The binder covers a surface made of one strand of the target, the loop leading into it and neighbouring helical residues. The target is a bacterial DUF4269 domain-containing protein, possibly just one domain of it, and the binder is a 64-residue minibinder.

Target sequence: MEKDWTNIEYLLNGNTKQQQSYNILMNANIFRILKEYSPILVGTIPLEIDIEKSDLDIICEVHNFYEFEKLIKNSFQKYENFNINKINENQAIVANFFIKEFEIEIYGQAIPTKEQYGYRHMIIEDKILKLGGNKLKREIINLKRNGIKTEPAFAKYLNLNGNSYEELLKLENMSNRDIELILS

Starting binder sequence: GEVVFQDDDYRVVLMKDETDEDGNRKVVYDVYARVDGEFVFDATSKVFYDKDGNFLQEQIFYVN

The two are predicted to dock like this:
């Protein structure tokens, strides 16, 4: 069965960081508050390739930015270092804040969440991790600890040239066999 | 700072308007919201423009 990334219950049975993440998200009611925005937890913690400073990243589909900003402010302004960024290049609204040691990022665009880069990258990276096993996972974590971002780390391991973020997306429709050939 | 916008709900005060040596512009505003008839500090807004004057980003830091 393919994992349902839209449901964070899988974190309960995960590693320590994932269990802590579940408690943070539930105690702050994050997914309930965001329920109308198709929220998905993405990034390295779901994939178990996080390092010490990894964040909790939630992507959302947002068409009314004014109403979204109002909801986010009213719900999360109370948390440490709460700020909102409105980014023209991405046509995105992003909120960042801390709960305990976790930095929370809520990222909104007028794009279905399963079509956003954050989701698509996570799905490809998950497939690569499953096919590449522990050797690949260890090397990805090593590259990240040396300051290389996640997508560039995957691209480096796979010898993909060009823009890492775009080149990884080209793999999303490949068969398991084709990806295994790249890994070999 | 100069009040650059005010309506019944908000007052915006220009705090800084600087251009760096590469031509990138940063404008800082303090934003006050009316609460019980009084304007109370609500947020600092930082707005960034590129050398050609195109809007890049707005960062808004709210009080908690």
């Amino acid at each position: 069965m393919e994992k349902d990334w839209t449901n964070i219950e899988y974190l309960l049975n995960g590693n320590t960081k994932q269990q802590q993440s579940y408690n943070i998200l539930m105690n702050a009611n994050i997914f309930r508050i965001l329920k109308e925005y198709s929220p998905i937890l993405v990034g390295t913690i779901p994939l178990e390739i996080d390092i010490e400073k990894s964040d909790l990243d939630i992507i959302c589909e947002v068409h009314n930015f004014y109403e979204f900003e109002k909801l986010i402010k009213n719900s999360f302004q109370k948390y440490e270092n709460f700020n909102i960024n409105k980014i023209n290049e991405n046509q995105a609204i992003v909120a960042n804040f801390f709960i305990k040691e976790f930095e929370i990022e809520i990222y909104g665009q007028a794009i279905p969440t399963k079509e956003q880069y954050g989701y698509r990258h996570m799905i490809i990276e998950d497939k690569i991790l499953k096919l590449g096993g522990n050797k690949l996972k260890r090397e990805i974590i090593n590259l990240k600890r040396n300051g290389i971002k996640t997508e560039p780390a995957f691209a480096k391991y796979l010898n993909l040239n060009g823009n890492s973020y775009e080149e990884l997306l080209k793999l999303e429709n490949m068969s398991n066999r084709d990806i295994e050939l790249i890994l070999s | 700072g100069e009040v650059v916008f005010q309506d019944d709900d908000y007052r915006v005060v220009l705090m800084k308007d600087e251009t760096d040596e590469d031509g990138n512009r940063k404008v800082v505003y303090d934003v006050y919201a009316r609460v019980d008839g009084e304007f109370v500090f609500d947020a600092t807004s930082k707005v960034f423009y590129d050398k050609d004057g195109n809007f890049l980003q707005e960062q808004i830091f709210y009080v908690n």

All structures here are computer models, and every effect on binding is predicted from them rather than measured.

At the start, the binder's fifth strand lies alongside the target's strand. Binder residues L56, E58 and I60 make backbone hydrogen bonds with target residues N88, K86 and I84, respectively. Nearby, binder Y62 rests against target K73, Q77, F82 and I84, and binder D42 forms a salt bridge with target K73. Each design below carries one substitution in the parent, meaning the best binder so far, and is compared with it.

Does E to D at position 58 leave the binder's affinity intact?

Result: No, predicted affinity drops sharply. In the parent, E58 sits in the fifth strand and pairs its backbone with target K86. With D there, the binder has no reliable placement on the target. D keeps the negative charge but is one carbon shorter and less suited to strands, so charge alone appears insufficient. E58 stays.

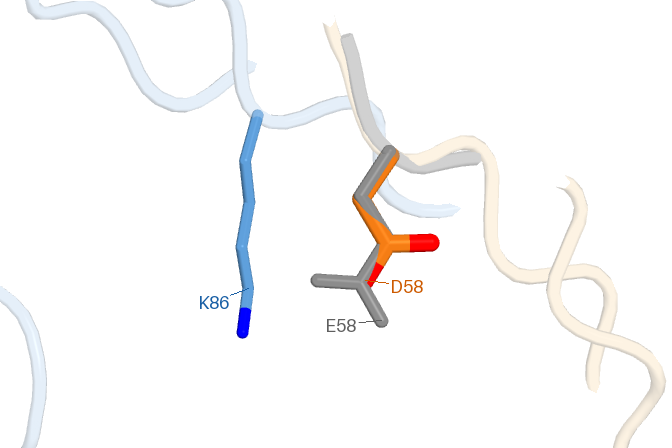
E to D at binder position 58 beside target K86, with the old side chain gray, the new one orange and target residues blue. Each close-up shows one of several predicted models, with close polar atoms joined by dashes; the text counts only contacts that most of the models share.

Could F to L at position 55 weaken the interaction with the target?

Result: Yes, it is predicted to weaken it. F55, in the loop just before the fifth strand, lies against target N88 and hydrogen-bonds to it through the binder's backbone. L keeps the bond but loses the packing. Both side chains are hydrophobic, so the broad, flat ring probably supplies a fit that a smaller, branched group cannot.

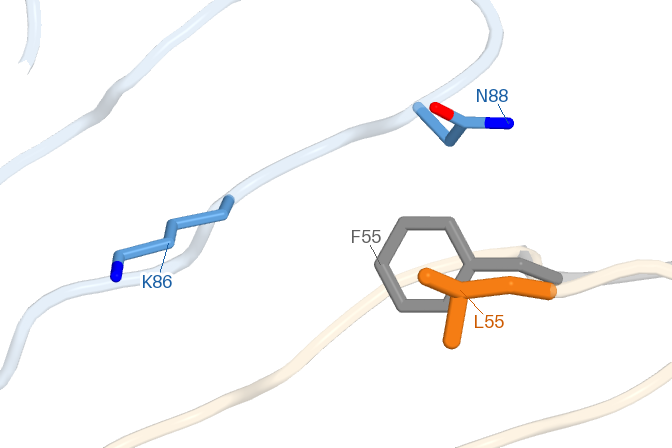
F to L at binder position 55, with target K86 and N88.

Is the effect of F to N at position 55 on affinity positive, negative, or null?

Result: Strongly negative, by prediction. Where the parent's ring rests on target N88, this design offers a small polar amide, and the model no longer settles on a dependable complex. An amide could in principle hydrogen-bond to N88, but that possibility does not seem to make up for the lost nonpolar surface.

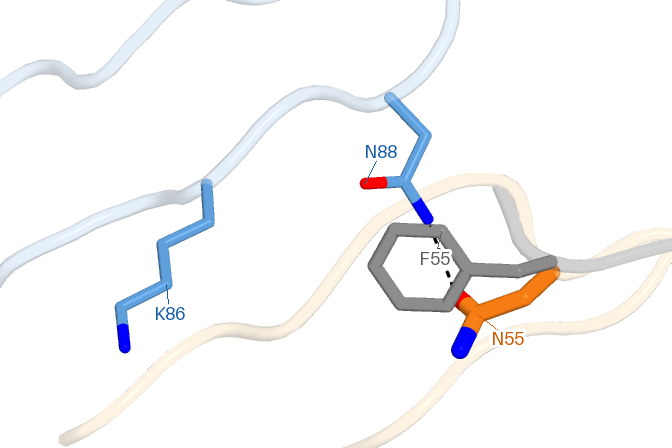
F to N at binder position 55, near target K86 and N88.

Does L to N at position 56 preserve the binder's affinity?

Result: Yes, predicted affinity is essentially intact. L56, in the fifth strand, pairs backbone to backbone with target N88, and N56 does the same. The bond uses main-chain atoms, which may explain why a polar side chain can stand in for a hydrophobic one. With no clear gain, the parent keeps L56.

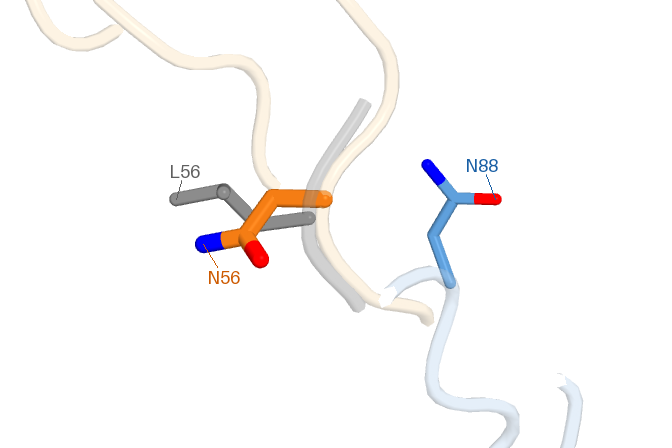
L to N at binder position 56, with target N88.

Could F to K at position 55 weaken binding?

Result: Yes, the predicted weakening is large. The parent's packing and backbone bond at target N88 give way to an uncertain binding arrangement. K is flexible and lacks a flat face, and its positive charge could be unwelcome near target K86. Since uncharged N also fares badly, loss of the hydrophobic ring is the simpler explanation.

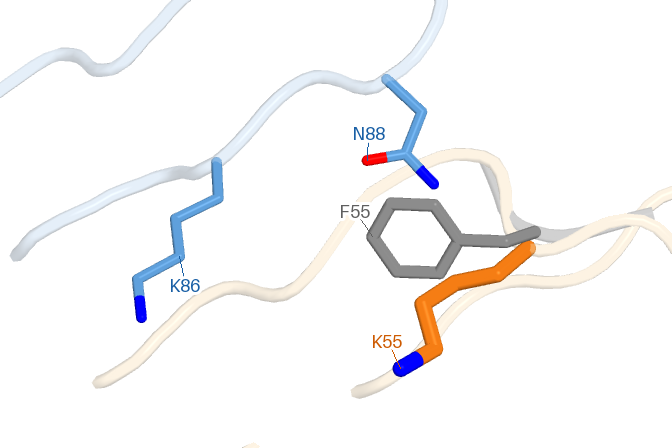
F to K at binder position 55, alongside target K86 and N88.

Is the effect of E to T at position 58 positive, negative, or null?

Result: Negative, with a large predicted loss. The parent's backbone pairs with target K86 here, whereas this design cannot be placed with confidence. T generally suits strands, so strand preference alone is unlikely to explain this position. D and T both lack the reach of E, which may matter beside a long, positively charged lysine.

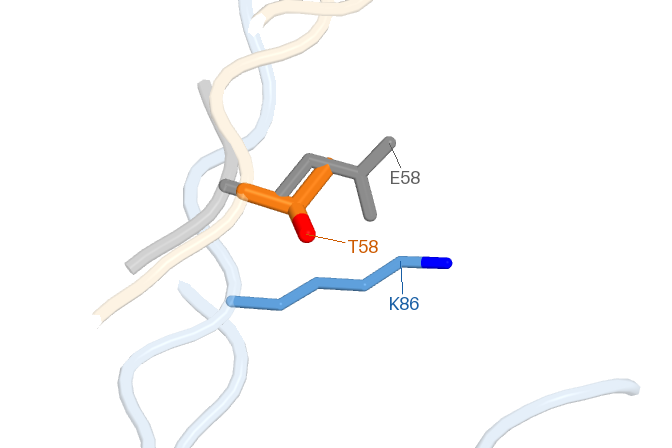
E to T at binder position 58, with target K86.

Does V to S at position 63 leave affinity intact?

Result: Yes, computed affinity is about the same. V63 lies in the binder's terminal loop, where its backbone hydrogen-bonds to target Q77. S63 retains that bond, suggesting that the hydrophobic side chain of V adds little to the interface. The parent is unchanged.

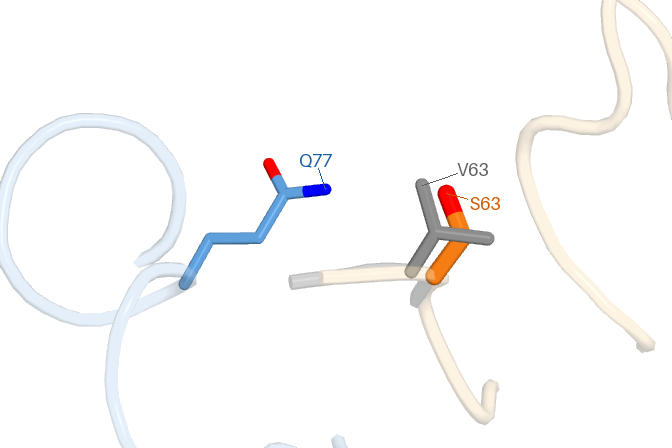
V to S at binder position 63, with target Q77.

Could L to F at position 56 weaken the interaction?

Result: Yes, the prediction is for weaker binding. F56 makes the same backbone pairing with target N88 as L56, so the contacts do not explain the loss. Given that N is tolerated, the bulkier ring may simply be harder to accommodate.

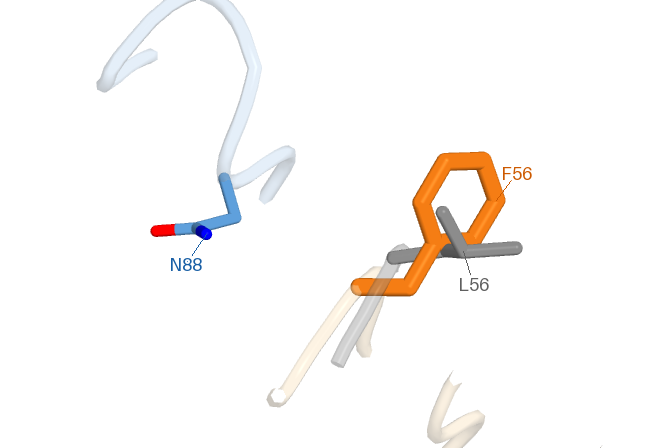
L to F at binder position 56, beside target N88.

Is the effect of V to I at position 63 positive, negative, or null?

Result: Effectively null in the model. The backbone bond to target Q77 persists, and the extra carbon finds no new contact. Neither a smaller polar residue nor a larger hydrophobic one makes a clear difference, so this position seems to contribute mainly its backbone. V63 stays.

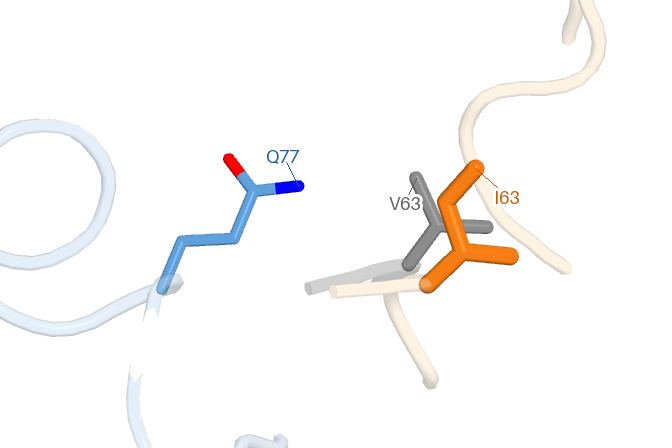
V to I at binder position 63, beside target Q77.

Does L to A at position 56 preserve affinity?

Result: Yes, it is expected to stay about level. Trimming the side chain to a methyl group leaves the backbone pairing with target N88 in place. Taken with N and F, this suggests that position 56 needs little from its side chain, provided it is not too bulky. The parent retains L56.

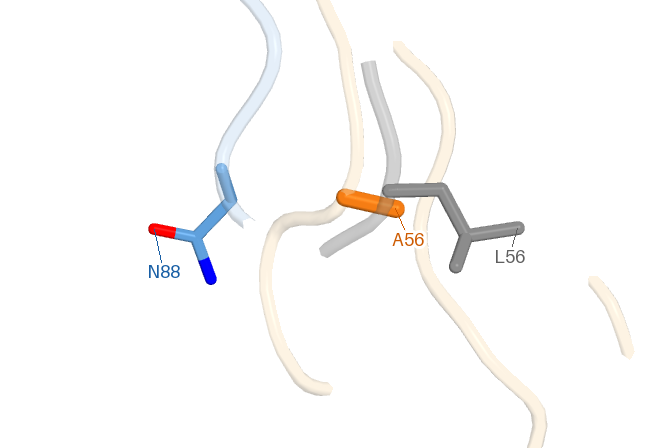
L to A at binder position 56, near target N88.

Could I to V at position 60 weaken the interaction with the target?

Result: Yes, it is predicted to weaken it greatly. I60 pairs its backbone with target I84, and with V the model finds no trustworthy binding position. Both residues are hydrophobic and favor strands, and they differ by just one carbon. The backbone bond does not account for such sensitivity; one possibility is that the longer side chain fills space beside I84 and steadies the paired strands.

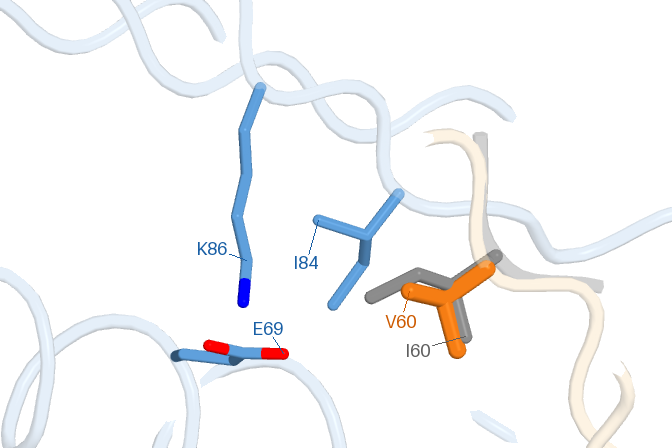
I to V at binder position 60, with target E69, I84 and K86.

Is the effect of D to E at position 42 positive, negative, or null?

Result: Positive, according to the prediction. This position, on the binder's fourth strand, forms a salt bridge with target K73 both before and after the substitution. Elsewhere, binder Y62 gives up its hydrogen bond to target E69 and gains backbone pairing with target F82. The longer acid may hold K73 while letting the end of the fifth strand settle more favorably. This design becomes the parent.

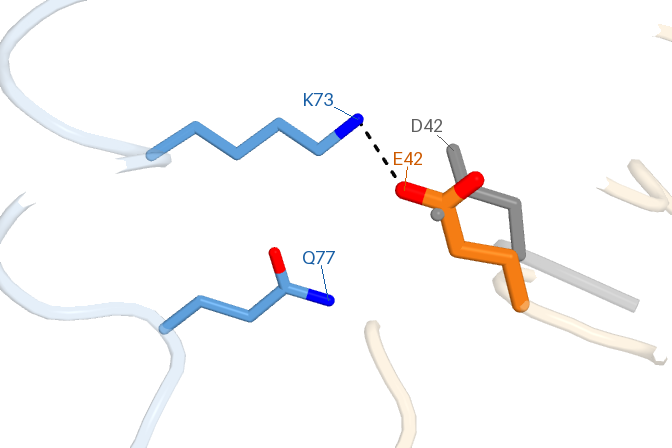
D to E at binder position 42, with target K73 and Q77.

Does E to A at position 58 leave the binder's affinity intact?

Result: No, predicted affinity falls steeply. In the new parent, E58 forms a salt bridge with target K86 in addition to the backbone pairing. A cannot form that bridge, and the design has no convincing bound arrangement. The bridge offers a plausible reading of the earlier losses too: T lacks the charge, and D may lack the reach.

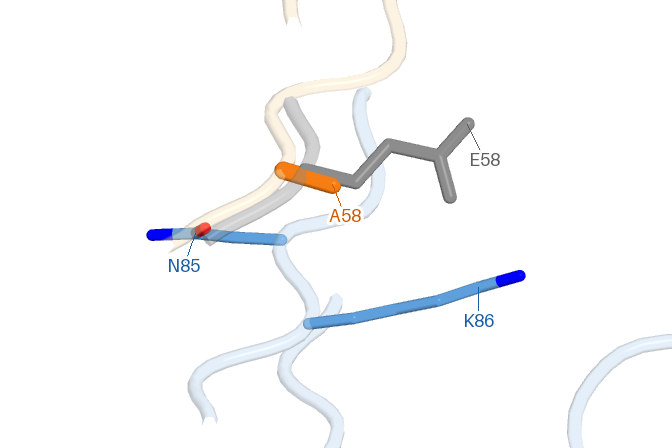
E to A at binder position 58, with the variant laid onto the parent's pose and target N85 and K86 drawn.

Could F to Q at position 61 weaken binding?

Result: Unlikely; it is predicted to strengthen it. F61, in the fifth strand, rests against target N83. Q61 trades that contact for hydrogen bonds to target N81 and the backbone of target F82, while binder N64 gains backbone pairing with N81. An amide can both donate and accept hydrogen bonds, which probably suits this polar loop better than a nonpolar ring does. This design becomes the parent, carrying E42 and Q61.

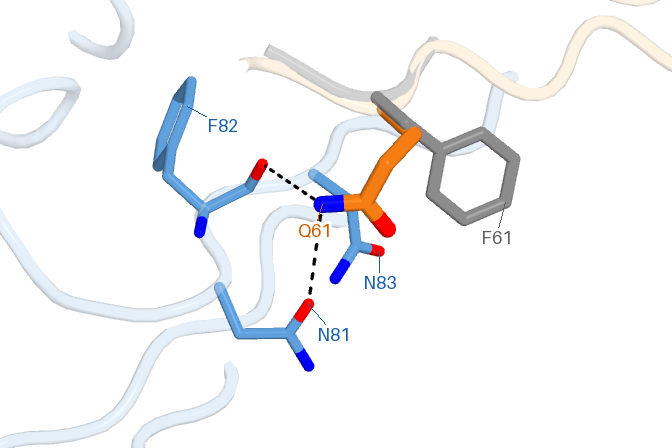
F to Q at binder position 61, with target N81, F82 and N83.

Is the effect of E to T at position 42 positive, negative, or null?

Result: Negative in the model. In the current parent, E42 both forms a salt bridge with target K73 and hydrogen-bonds to target Q77. The short, neutral T keeps only the bond to Q77. Binder Y10 also loses a hydrogen bond to K73, and binder N64 loses its pairing with target N81. The long acid thus appears to help organize the surrounding contacts, and E42 stays.

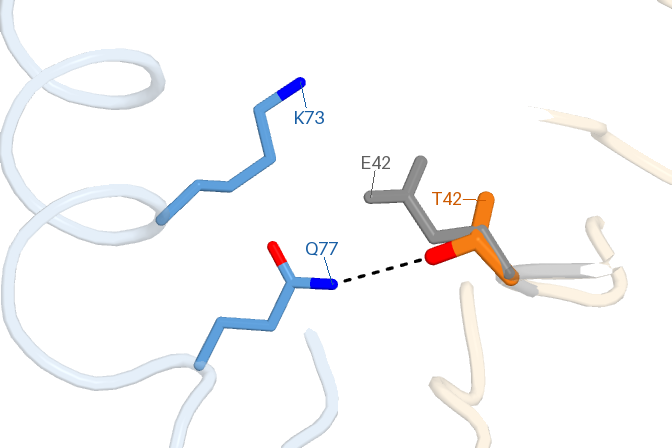
E to T at binder position 42, near target K73 and Q77.

Does E to I at position 58 preserve affinity?

Result: No, computed affinity drops a long way. I58 keeps the backbone pairing with target K86 but cannot make the salt bridge. The hydrogen bond from binder Y10 to target K73 also disappears, as does the packing of binder Q57 against target N85. A large loss despite retained pairing supports the idea that the side chain of E matters here. The parent is unchanged.

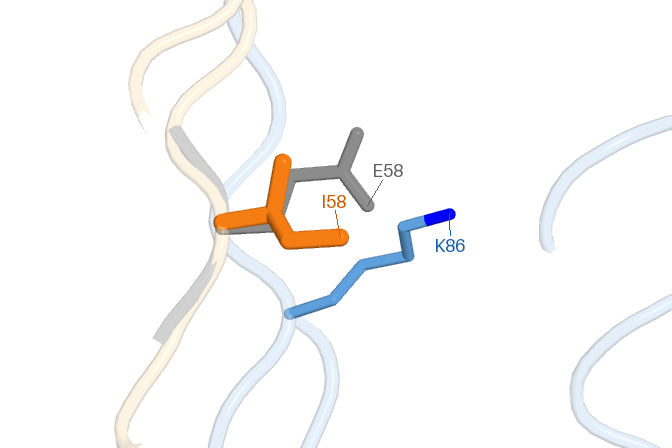
E to I at binder position 58, beside target K86.

The best design overall combines D to E at position 42 with F to Q at position 61. It is predicted to bind far better than the starting binder, and its interface is modelled with confidence.

Final binder sequence: GEVVFQDDDYRVVLMKDETDEDGNRKVVYDVYARVDGEFVFEATSKVFYDKDGNFLQEQIQYVN

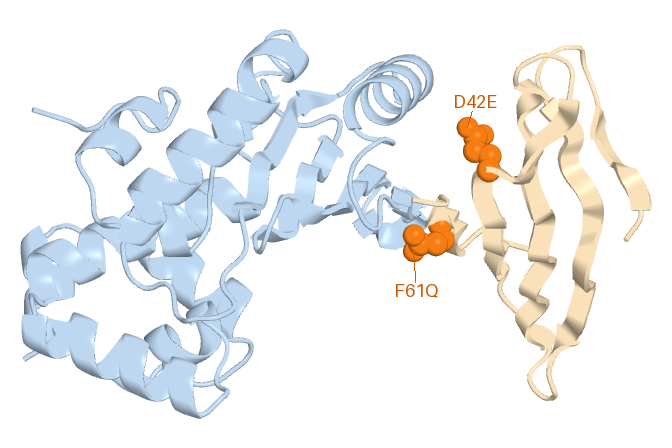
The whole final complex, with the target pale blue, the binder pale orange and the side chains that differ from the start shown as orange spheres.

For this target, the predictions favor a binder strand whose backbone pairs with target N88, K86, I84 and F82, supported by well-matched side chains. On the binder, they favor an aromatic F at 55 against target N88, the full length of I at 60 against target I84, and a polar Q at 61 for target N81 and the F82 backbone. Long acids are preferred at binder positions 58 and 42, facing target K86 and K73, respectively. Binder Y10, Q57, Y62 and N64 also make contacts in the final model, although no substitution tests them.

Binder position 63 accepts V, S or I, and position 56 accepts L, N or A, with little predicted change. The models argue against a bulky ring at 56, giving up the ring at 55, shortening I60, and placing a shorter or uncharged side chain at 42 or 58.